Researcher: An aspartate sits in an acidic loop of our target, the large ribosomal subunit protein eL31 from a Thermoproteota archaeon, and a nanobody binder faces it.

The target sequence is: MSVVAKIVREFVFRIGTTVRVKYPRKKRAARTAKLIKERVKRHMKLDEAVKVIMHPELNALIWSRGAENPPRTIKVRAEYDEEEGLVKILPAH

The starting nanobody is: QVQLVESGGGLVQAGGSLRLSCAASGSTDSIVKMGWYRQAPGKERELVAAIYRSGRNTYYADSVKGRFTISRDNAKNTVYLQMNSLKPEDTAVYYCAARLRGEYPPYWGQGTQVTVSS

Co-folded model of the target and the binder:
């Protein structure tokens, strides 16, 4: 185990209206995933060098009702490993 | 705390090469990432290249991929930016930056001017 703890933050994103107003129906789930990544990086002040990993469970949640009907509100947990330059985004409970 | 000293800037003709150096001193064991930013007149500072402590994770802006290479000399706590095939668009002040574990914002050097003439 690493001696250095990861930096952890949780977010609630209410993005259903934005996604549905701005993007074609078939791209809603993909845009939801992209928007979550962008907002996590912005809120945690992460630059372009940081690699973003969506946990498979979060991706499954976003796509669970198909491309056109992603969740309108989603809670996430972001775990940032500053030593490796990556952030993992997981669903939060 | 960390001090960063850049060197290697200058004037060069398009198609030429320059090698920038950034020597870090002070609490260098806390540095997790070093990188180069640049800022042209009237533009926002942009990240050009970065290298993480392990040396395995590197980043390059799309505008410099294939032309610029970042590297690290662990013995000297120094990072380098080899800039090949330089273009007038690369003209900017280049700043070395270091991110320390658990700290924000990064530490900055004073910058070094790179001017590419056509």
């Amino acid at each position: 185990m690493s001696v250095v703890a990861k930096i952890v933050r949780e977010f609630v994103f209410r993005i259903g209206t934005t996604v549905r107003v701005k993007y074609p129906r078939k791209k809603r789930a993909a845009r939801t995933a992209k928007l979550i990544k962008e907002r996590v990086k912005r809120h945690m002040k992460l630059d372009e060098a940081v690699k973003v990993i969506m946990h498979p469970e979060l991706n499954a949640l976003i796509w669970s009702r198909g491309a056109e009907n992603p969740p309108r509100t989603i809670k996430v947990r972001a775990e940032y490993d500053e030593e490796e330059g990556l952030v993992k985004i997981l669903p939060a409970h | 705390q960390v001090q960063l000293v850049e060197s290697g800037g200058g004037l060069v003709q398009a198609g030429g090469s320059l090698r920038l150096s950034c020597a870090a001193s002070g609490s260098t064991d806390s540095i997790v990432k070093m990188g180069w930013y640049r800022q042209a007149p009237g533009k926002e500072r942009e990240l050009v290249a970065a290298i993480y402590r392990s040396g395995r994770n590197t980043y390059y802006a799309d505008s410099v991929k294939g032309r610029f290479t970042i590297s690290r000399d662990n013995a000297k706590n120094t990072v380098y930016l080899q800039m090949n095939s330089l273009k007038p668009e690369d003209t900017a002040v280049y700043y070395c930056a270091a991110r320390l574990r658990g700290e924000y914002p990064p530490y900055w050097g004073q910058g070094t001017q790179v001017t590419v003439s056509s």

With each chain numbered sequentially, that aspartate is the target's D47. What surrounds it?

Modeller: The target's E48 and A49 follow it, and a second loop carries E82, E83 and E84. All structures and outcomes here are computed predictions about the interface, not measurements. Each variant makes substitutions in the binder and is compared with the reference, the best design so far.

Researcher: Following Y59H in CDR2 and G102L in CDR3, how does the binder compare with the start?

Modeller: It is predicted to bind worse, so the start stays. Y59 originally rests against the target's E48 and A49, and the G102 backbone hydrogen-bonds to its E82. The variant cannot be placed reliably, and neither substitution can be singled out.

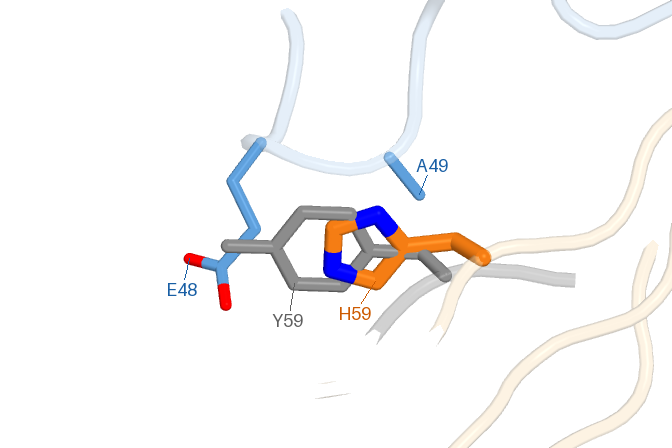
Y59H near the target's E48 and A49, with the old side chain gray, the new one orange and target residues blue. The close-ups each come from a single predicted structure, whose polar contacts are dashed; a bond that most other predictions lack is treated as absent in the text.

Researcher: Frankly, is K33L in CDR1 bad news for binding?

Modeller: No, predicted binding rises, and this becomes the reference. Leucine trades a salt bridge with the target's D47 for packing against it. The binder's Y52 now reaches D47 too, and its framework L47 meets the target's E48, though V32 leaves E83. A closer fit apparently outweighs the charge pair.

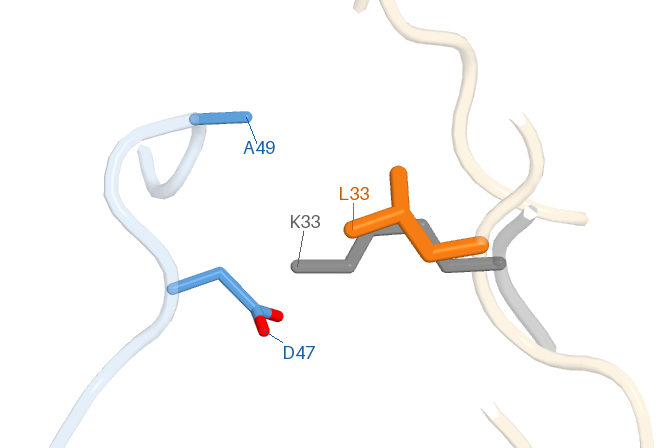
K33L beside the target's D47 and A49.

Researcher: Does G102H strengthen the binder's hold on the target?

Modeller: No, predicted binding stays roughly where it was, so glycine remains. Histidine keeps the backbone hydrogen bond to the target's E82 and adds another, which may gain little over bonding to water.

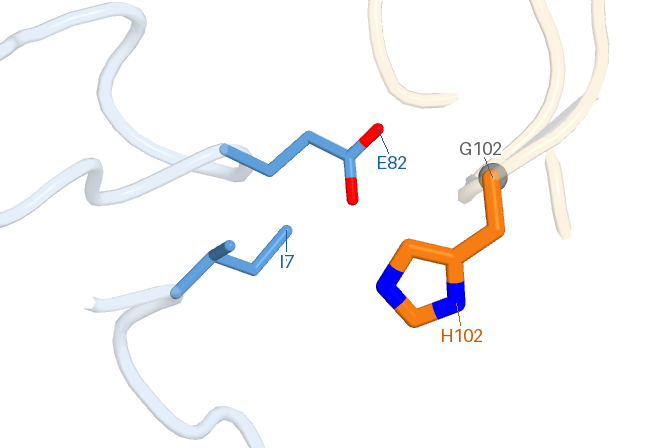
G102H with the target's I7 and E82.

Researcher: Do L33I and R56I, the latter in CDR2, strengthen binding?

Modeller: No, modelled binding gets weaker, and both are dropped. I33 only grazes the target's D47 and A49, while I56 gives up arginine's salt bridge to E84. The binder's Y52 and S54 also lose contacts. Either substitution could be responsible.

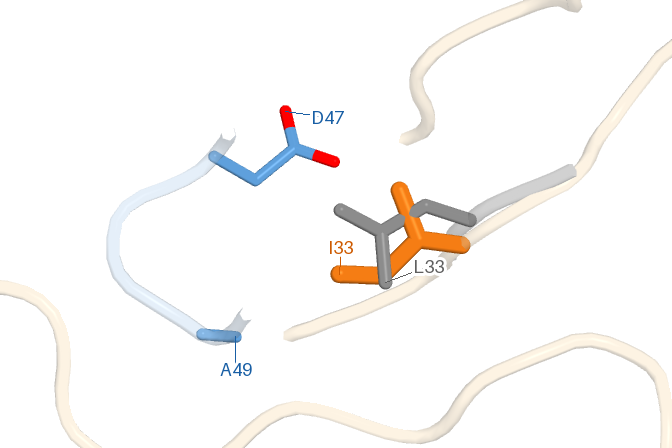
L33I near the target's D47 and A49.

Researcher: How does the binder compare after Y52G in CDR2 and P106F in CDR3?

Modeller: It is predicted to bind worse, so neither is kept. Y52 hydrogen-bonds to the target's D47 and lies across A49, V50, E84 and G85, whereas glycine merely brushes E83 and E84. F106 reaches D47 and A49, where proline has no lasting contact, but that probably cannot replace the missing ring.

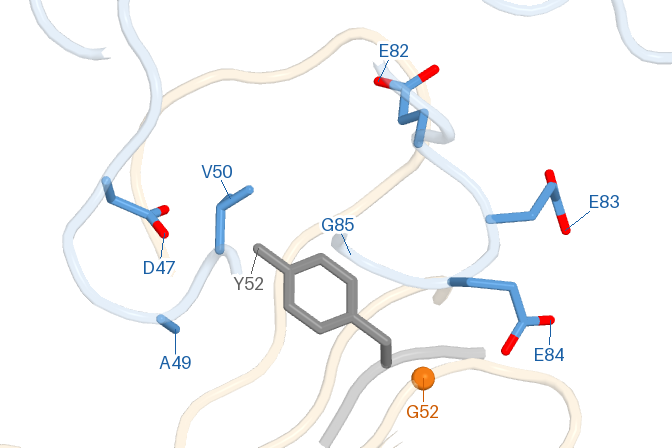
Y52G facing the target's D47, A49, V50, E84 and G85.

Researcher: Are V32N in CDR1 and S54H in CDR2 bad news?

Modeller: Yes, predicted binding suffers badly, and the reference stands. N32 replaces packing on the target's E82 with a hydrogen bond to its backbone. S54 bonds backbone to backbone with the target's E83 and also hydrogen-bonds to E84, but histidine hardly reaches either. It may be too bulky there, though the pair leaves that unsettled.

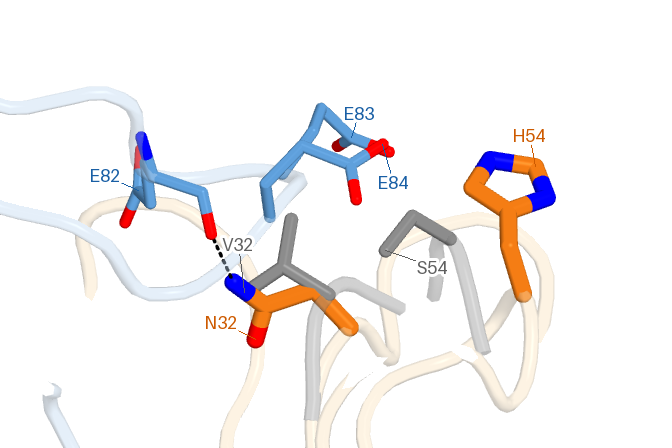
S54H and V32N by the target's E82, E83 and E84.

Researcher: Do V32T and R99K, the latter in CDR3, tighten the hold?

Modeller: No, predicted binding gets far weaker, so both go. In the reference, V32 leans on the target's E82, while R99 forms salt bridges with D47 and E82 and a hydrogen bond with Y80. The variant has no dependable placement to inspect.

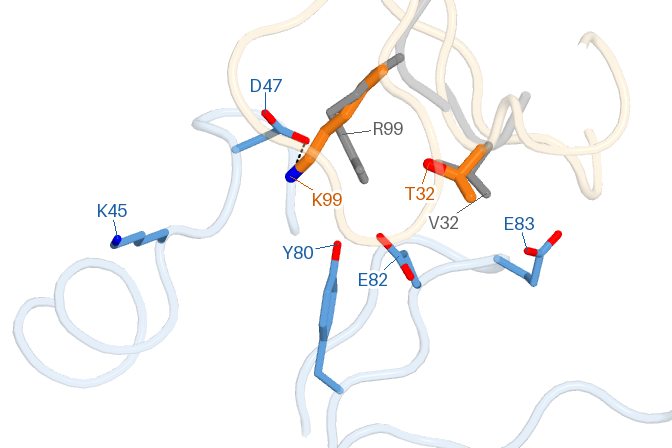
R99K and V32T with the target's D47, Y80, E82 and E83.

Researcher: Does R99K alone strengthen binding?

Modeller: No, it is again predicted to be far weaker, with an uncertain pose, so arginine stays. This substitution is enough to cause a large loss. Lysine keeps the charge, which suggests that arginine's reach and broad, hydrogen-bonding guanidinium group matter among these target carboxylates.

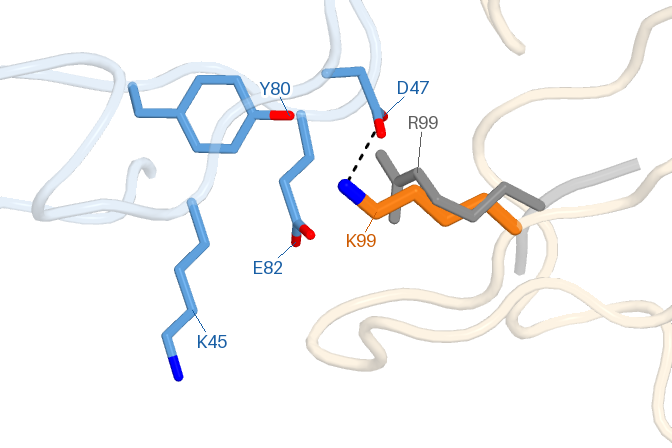
R99K near the target's D47, Y80 and E82.

Researcher: Following Y52F and P106Y, how does the binder compare?

Modeller: It is predicted to bind better, and both enter the reference. F52 still covers the target's A49, V50, E84 and G85 but lets go of D47, which Y106 now packs against and hydrogen-bonds to. The binder's R99 loses Y80 and E82, so those contacts seem dispensable here. The credit belongs to the pair.

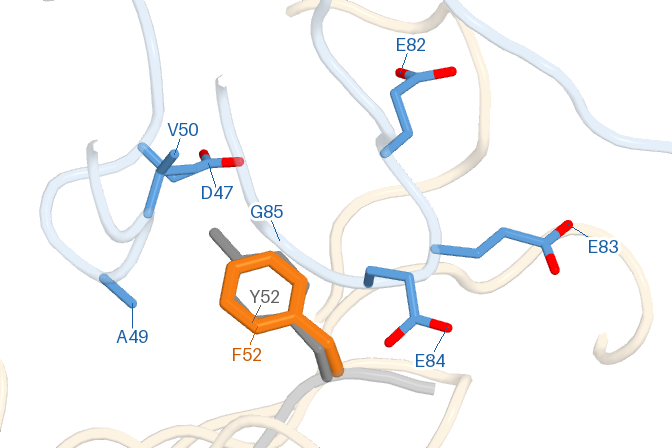
Y52F facing the target's D47, A49, V50, E84 and G85.

Researcher: Is Y59A together with R101G in CDR3 bad news?

Modeller: Yes, modelled binding suffers, and neither is retained. Alanine still touches the target's A49 but lacks tyrosine's hydrogen bond to E48. Glycine removes R101's salt bridge with the target's E83 and only skims E82. Either loss could matter.

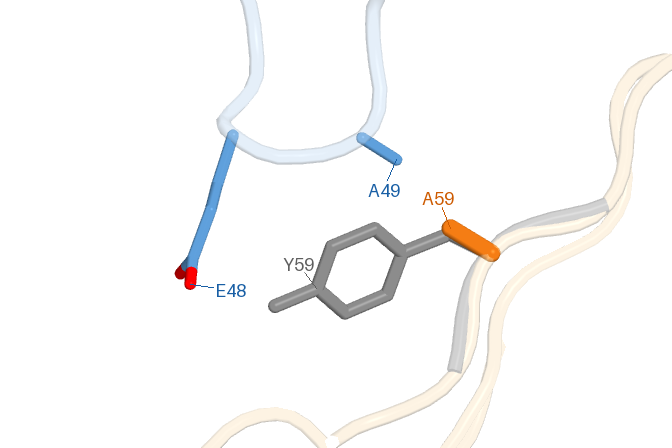
Y59A beside the target's E48 and A49.

Researcher: Does Y59R strengthen the binder's grip?

Modeller: No, predicted binding gets weaker, so tyrosine stays. Arginine keeps contact with the target's A49, but hydrogen-bonds to the backbone of E48 and forms no salt bridge. A nearby acid does not guarantee that a positive charge helps; the flat ring probably fits better.

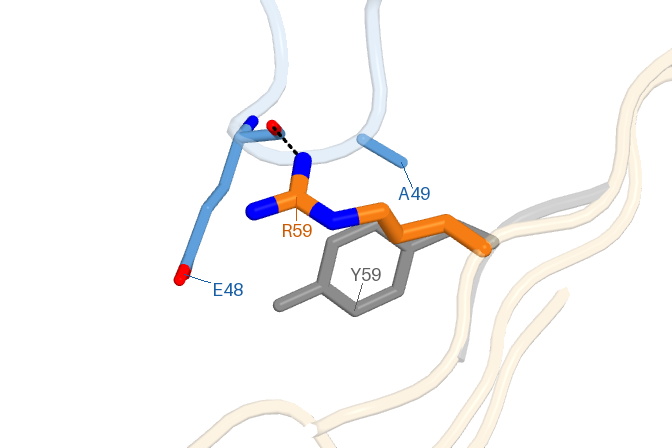
Y59R beside the target's E48 and A49.

Researcher: Does L33I by itself strengthen binding?

Modeller: No, it is predicted to stay about the same, and leucine remains. Both side chains rest on the target's D47. The binder's R99 regains Y80 and E82, while Y59 loses its bond to E48. This points to R56I in the earlier paired loss, although the reference has since changed.

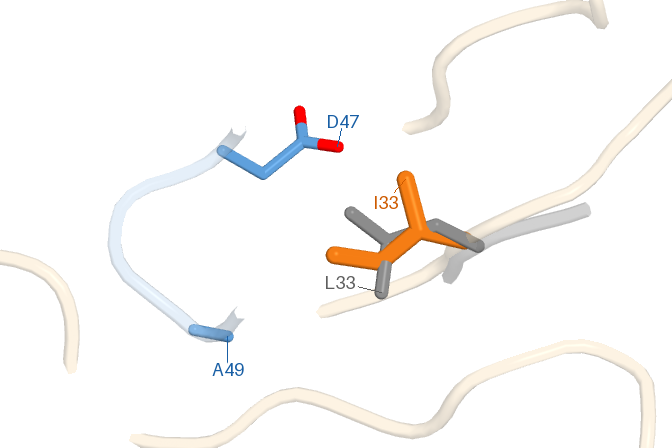
L33I near the target's D47 and A49.

Researcher: How does the binder compare with F52Y and G102R in place?

Modeller: It is expected to bind comparably, so the reference is unchanged. Y52 recovers its hydrogen bond to the target's D47, while Y106 stops packing there. R102 makes only the backbone bond to the target's E82 that glycine already provides. Opposing effects could be hidden within the pair.

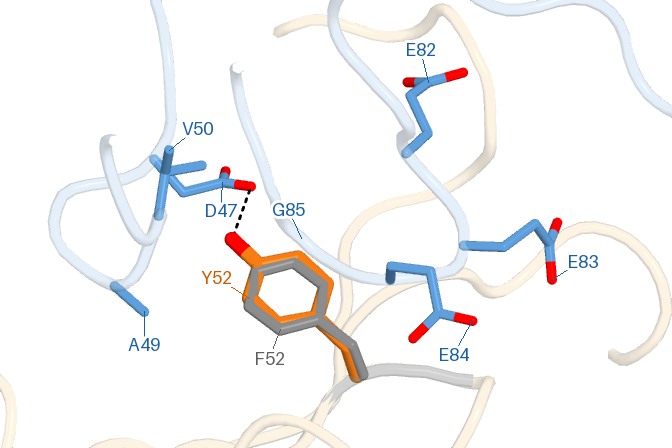
F52Y with the target's D47, A49, V50, E84 and G85.

Researcher: Frankly, is E103Q in CDR3 bad news?

Modeller: No, predicted binding rises, making this the reference. Glutamate has no consistent partner. Glutamine packs against the target's I7, hydrogen-bonds to the backbone of M44 and K45, and uses its own backbone to bond with E82. The binder's Y59 also settles against E48. Removing a negative charge probably lets CDR3 approach this acidic surface, and the amide can donate hydrogen bonds.

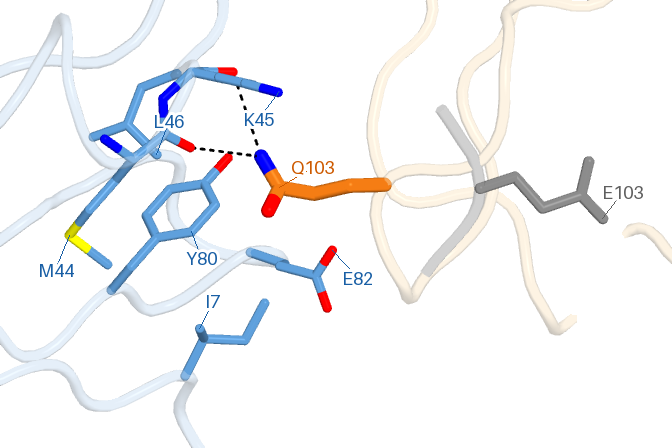
E103Q among the target's I7, M44, K45 and E82.

Researcher: Does F52Y alone strengthen the hold now?

Modeller: No, modelled binding gets weaker, so phenylalanine stays. Tyrosine keeps the target's A49, E84 and G85 but loses V50, and makes no bond to D47. The binder's Y59 and Q103 lose packing on E48 and I7, despite a new salt bridge from its R53 to E83. In this background, the hydroxyl seems to disturb the fit.

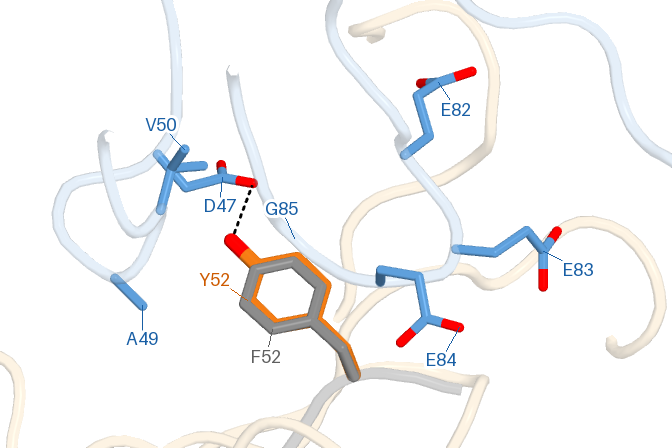
F52Y facing the target's D47, A49, V50, E84 and G85.

Researcher: Does Y59N strengthen binding to the target?

Modeller: No, predicted binding gets far weaker, and it is discarded. Asparagine touches the target's A49 but loses both the packing and the hydrogen bond with E48. It is probably too short to stand in for tyrosine.

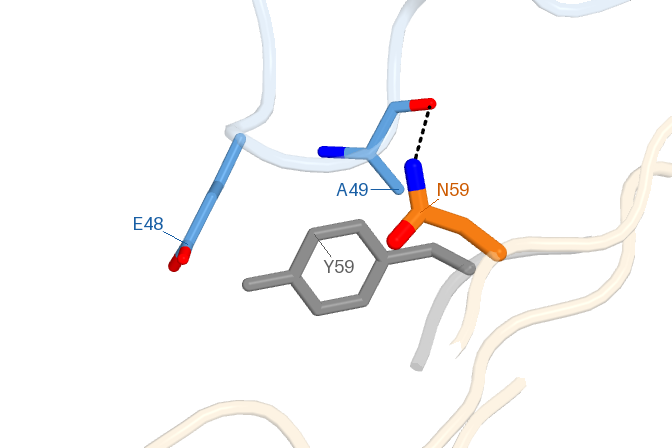
Y59N beside the target's E48 and A49.

Researcher: Following F52G and Q103D, how does the binder compare?

Modeller: It is predicted to bind far worse, so the reference holds. Glycine abandons the ring's broad contact and just grazes the target's E83 and E84. D103 brings back a negative charge and keeps none of glutamine's contacts. The binder's L33 and S54 also lose contacts. Both substitutions plausibly contribute.

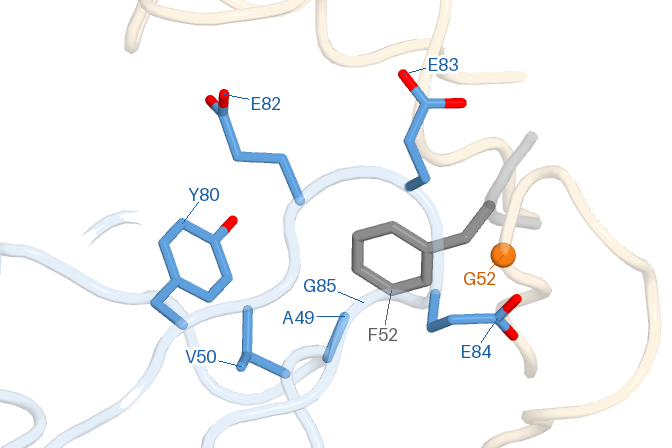
F52G near the target's A49, V50, E83, E84 and G85.

Researcher: Are L33N and Y59L bad news?

Modeller: Yes, predicted binding suffers badly, and neither is kept. N33 hydrogen-bonds to the target's D47 in place of packing, while L59 keeps A49 but loses E48. The binder's Q103 also slips away from I7, M44 and E82. The damage cannot be divided between the two.

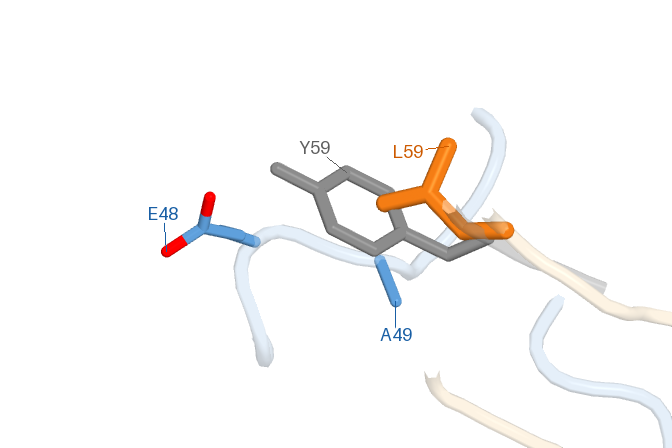
Y59L beside the target's E48 and A49.

Researcher: Which design is best overall?

Modeller: The one carrying K33L, Y52F, E103Q and P106Y. It is predicted to bind far better than the start, with moderate confidence in the interface.

Its sequence is: QVQLVESGGGLVQAGGSLRLSCAASGSTDSIVLMGWYRQAPGKERELVAAIFRSGRNTYYADSVKGRFTISRDNAKNTVYLQMNSLKPEDTAVYYCAARLRGQYPYYWGQGTQVTVSS

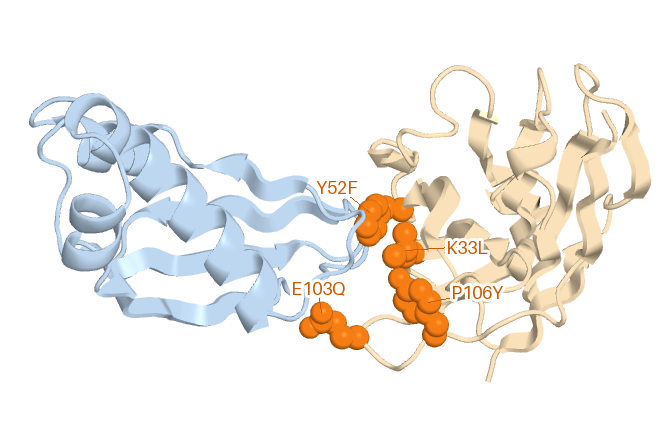
The whole final complex, with the target pale blue, the binder pale orange and side chains that differ from the start as orange spheres.

Researcher: What does this target want from a binder?

Modeller: Around the target's D47, the predictions favor arginine at binder position 99 and leucine or isoleucine at 33, with tyrosine at 106 supported only as part of a pair. They favor phenylalanine at 52 over the target's A49, V50 and G85, tyrosine at 59 against E48, and neutral glutamine at 103 reaching I7 and the M44 and K45 backbone. The binder's S54, R56 and R101 engage the target's E83 and E84 and seem worth keeping, though each is changed only in a pair.

The predictions argue against lysine at 99, an acid at 103, and removing the rings at 52 or 59. Acidic as the site is, they do not reward positive charge everywhere: the side chain also has to fit.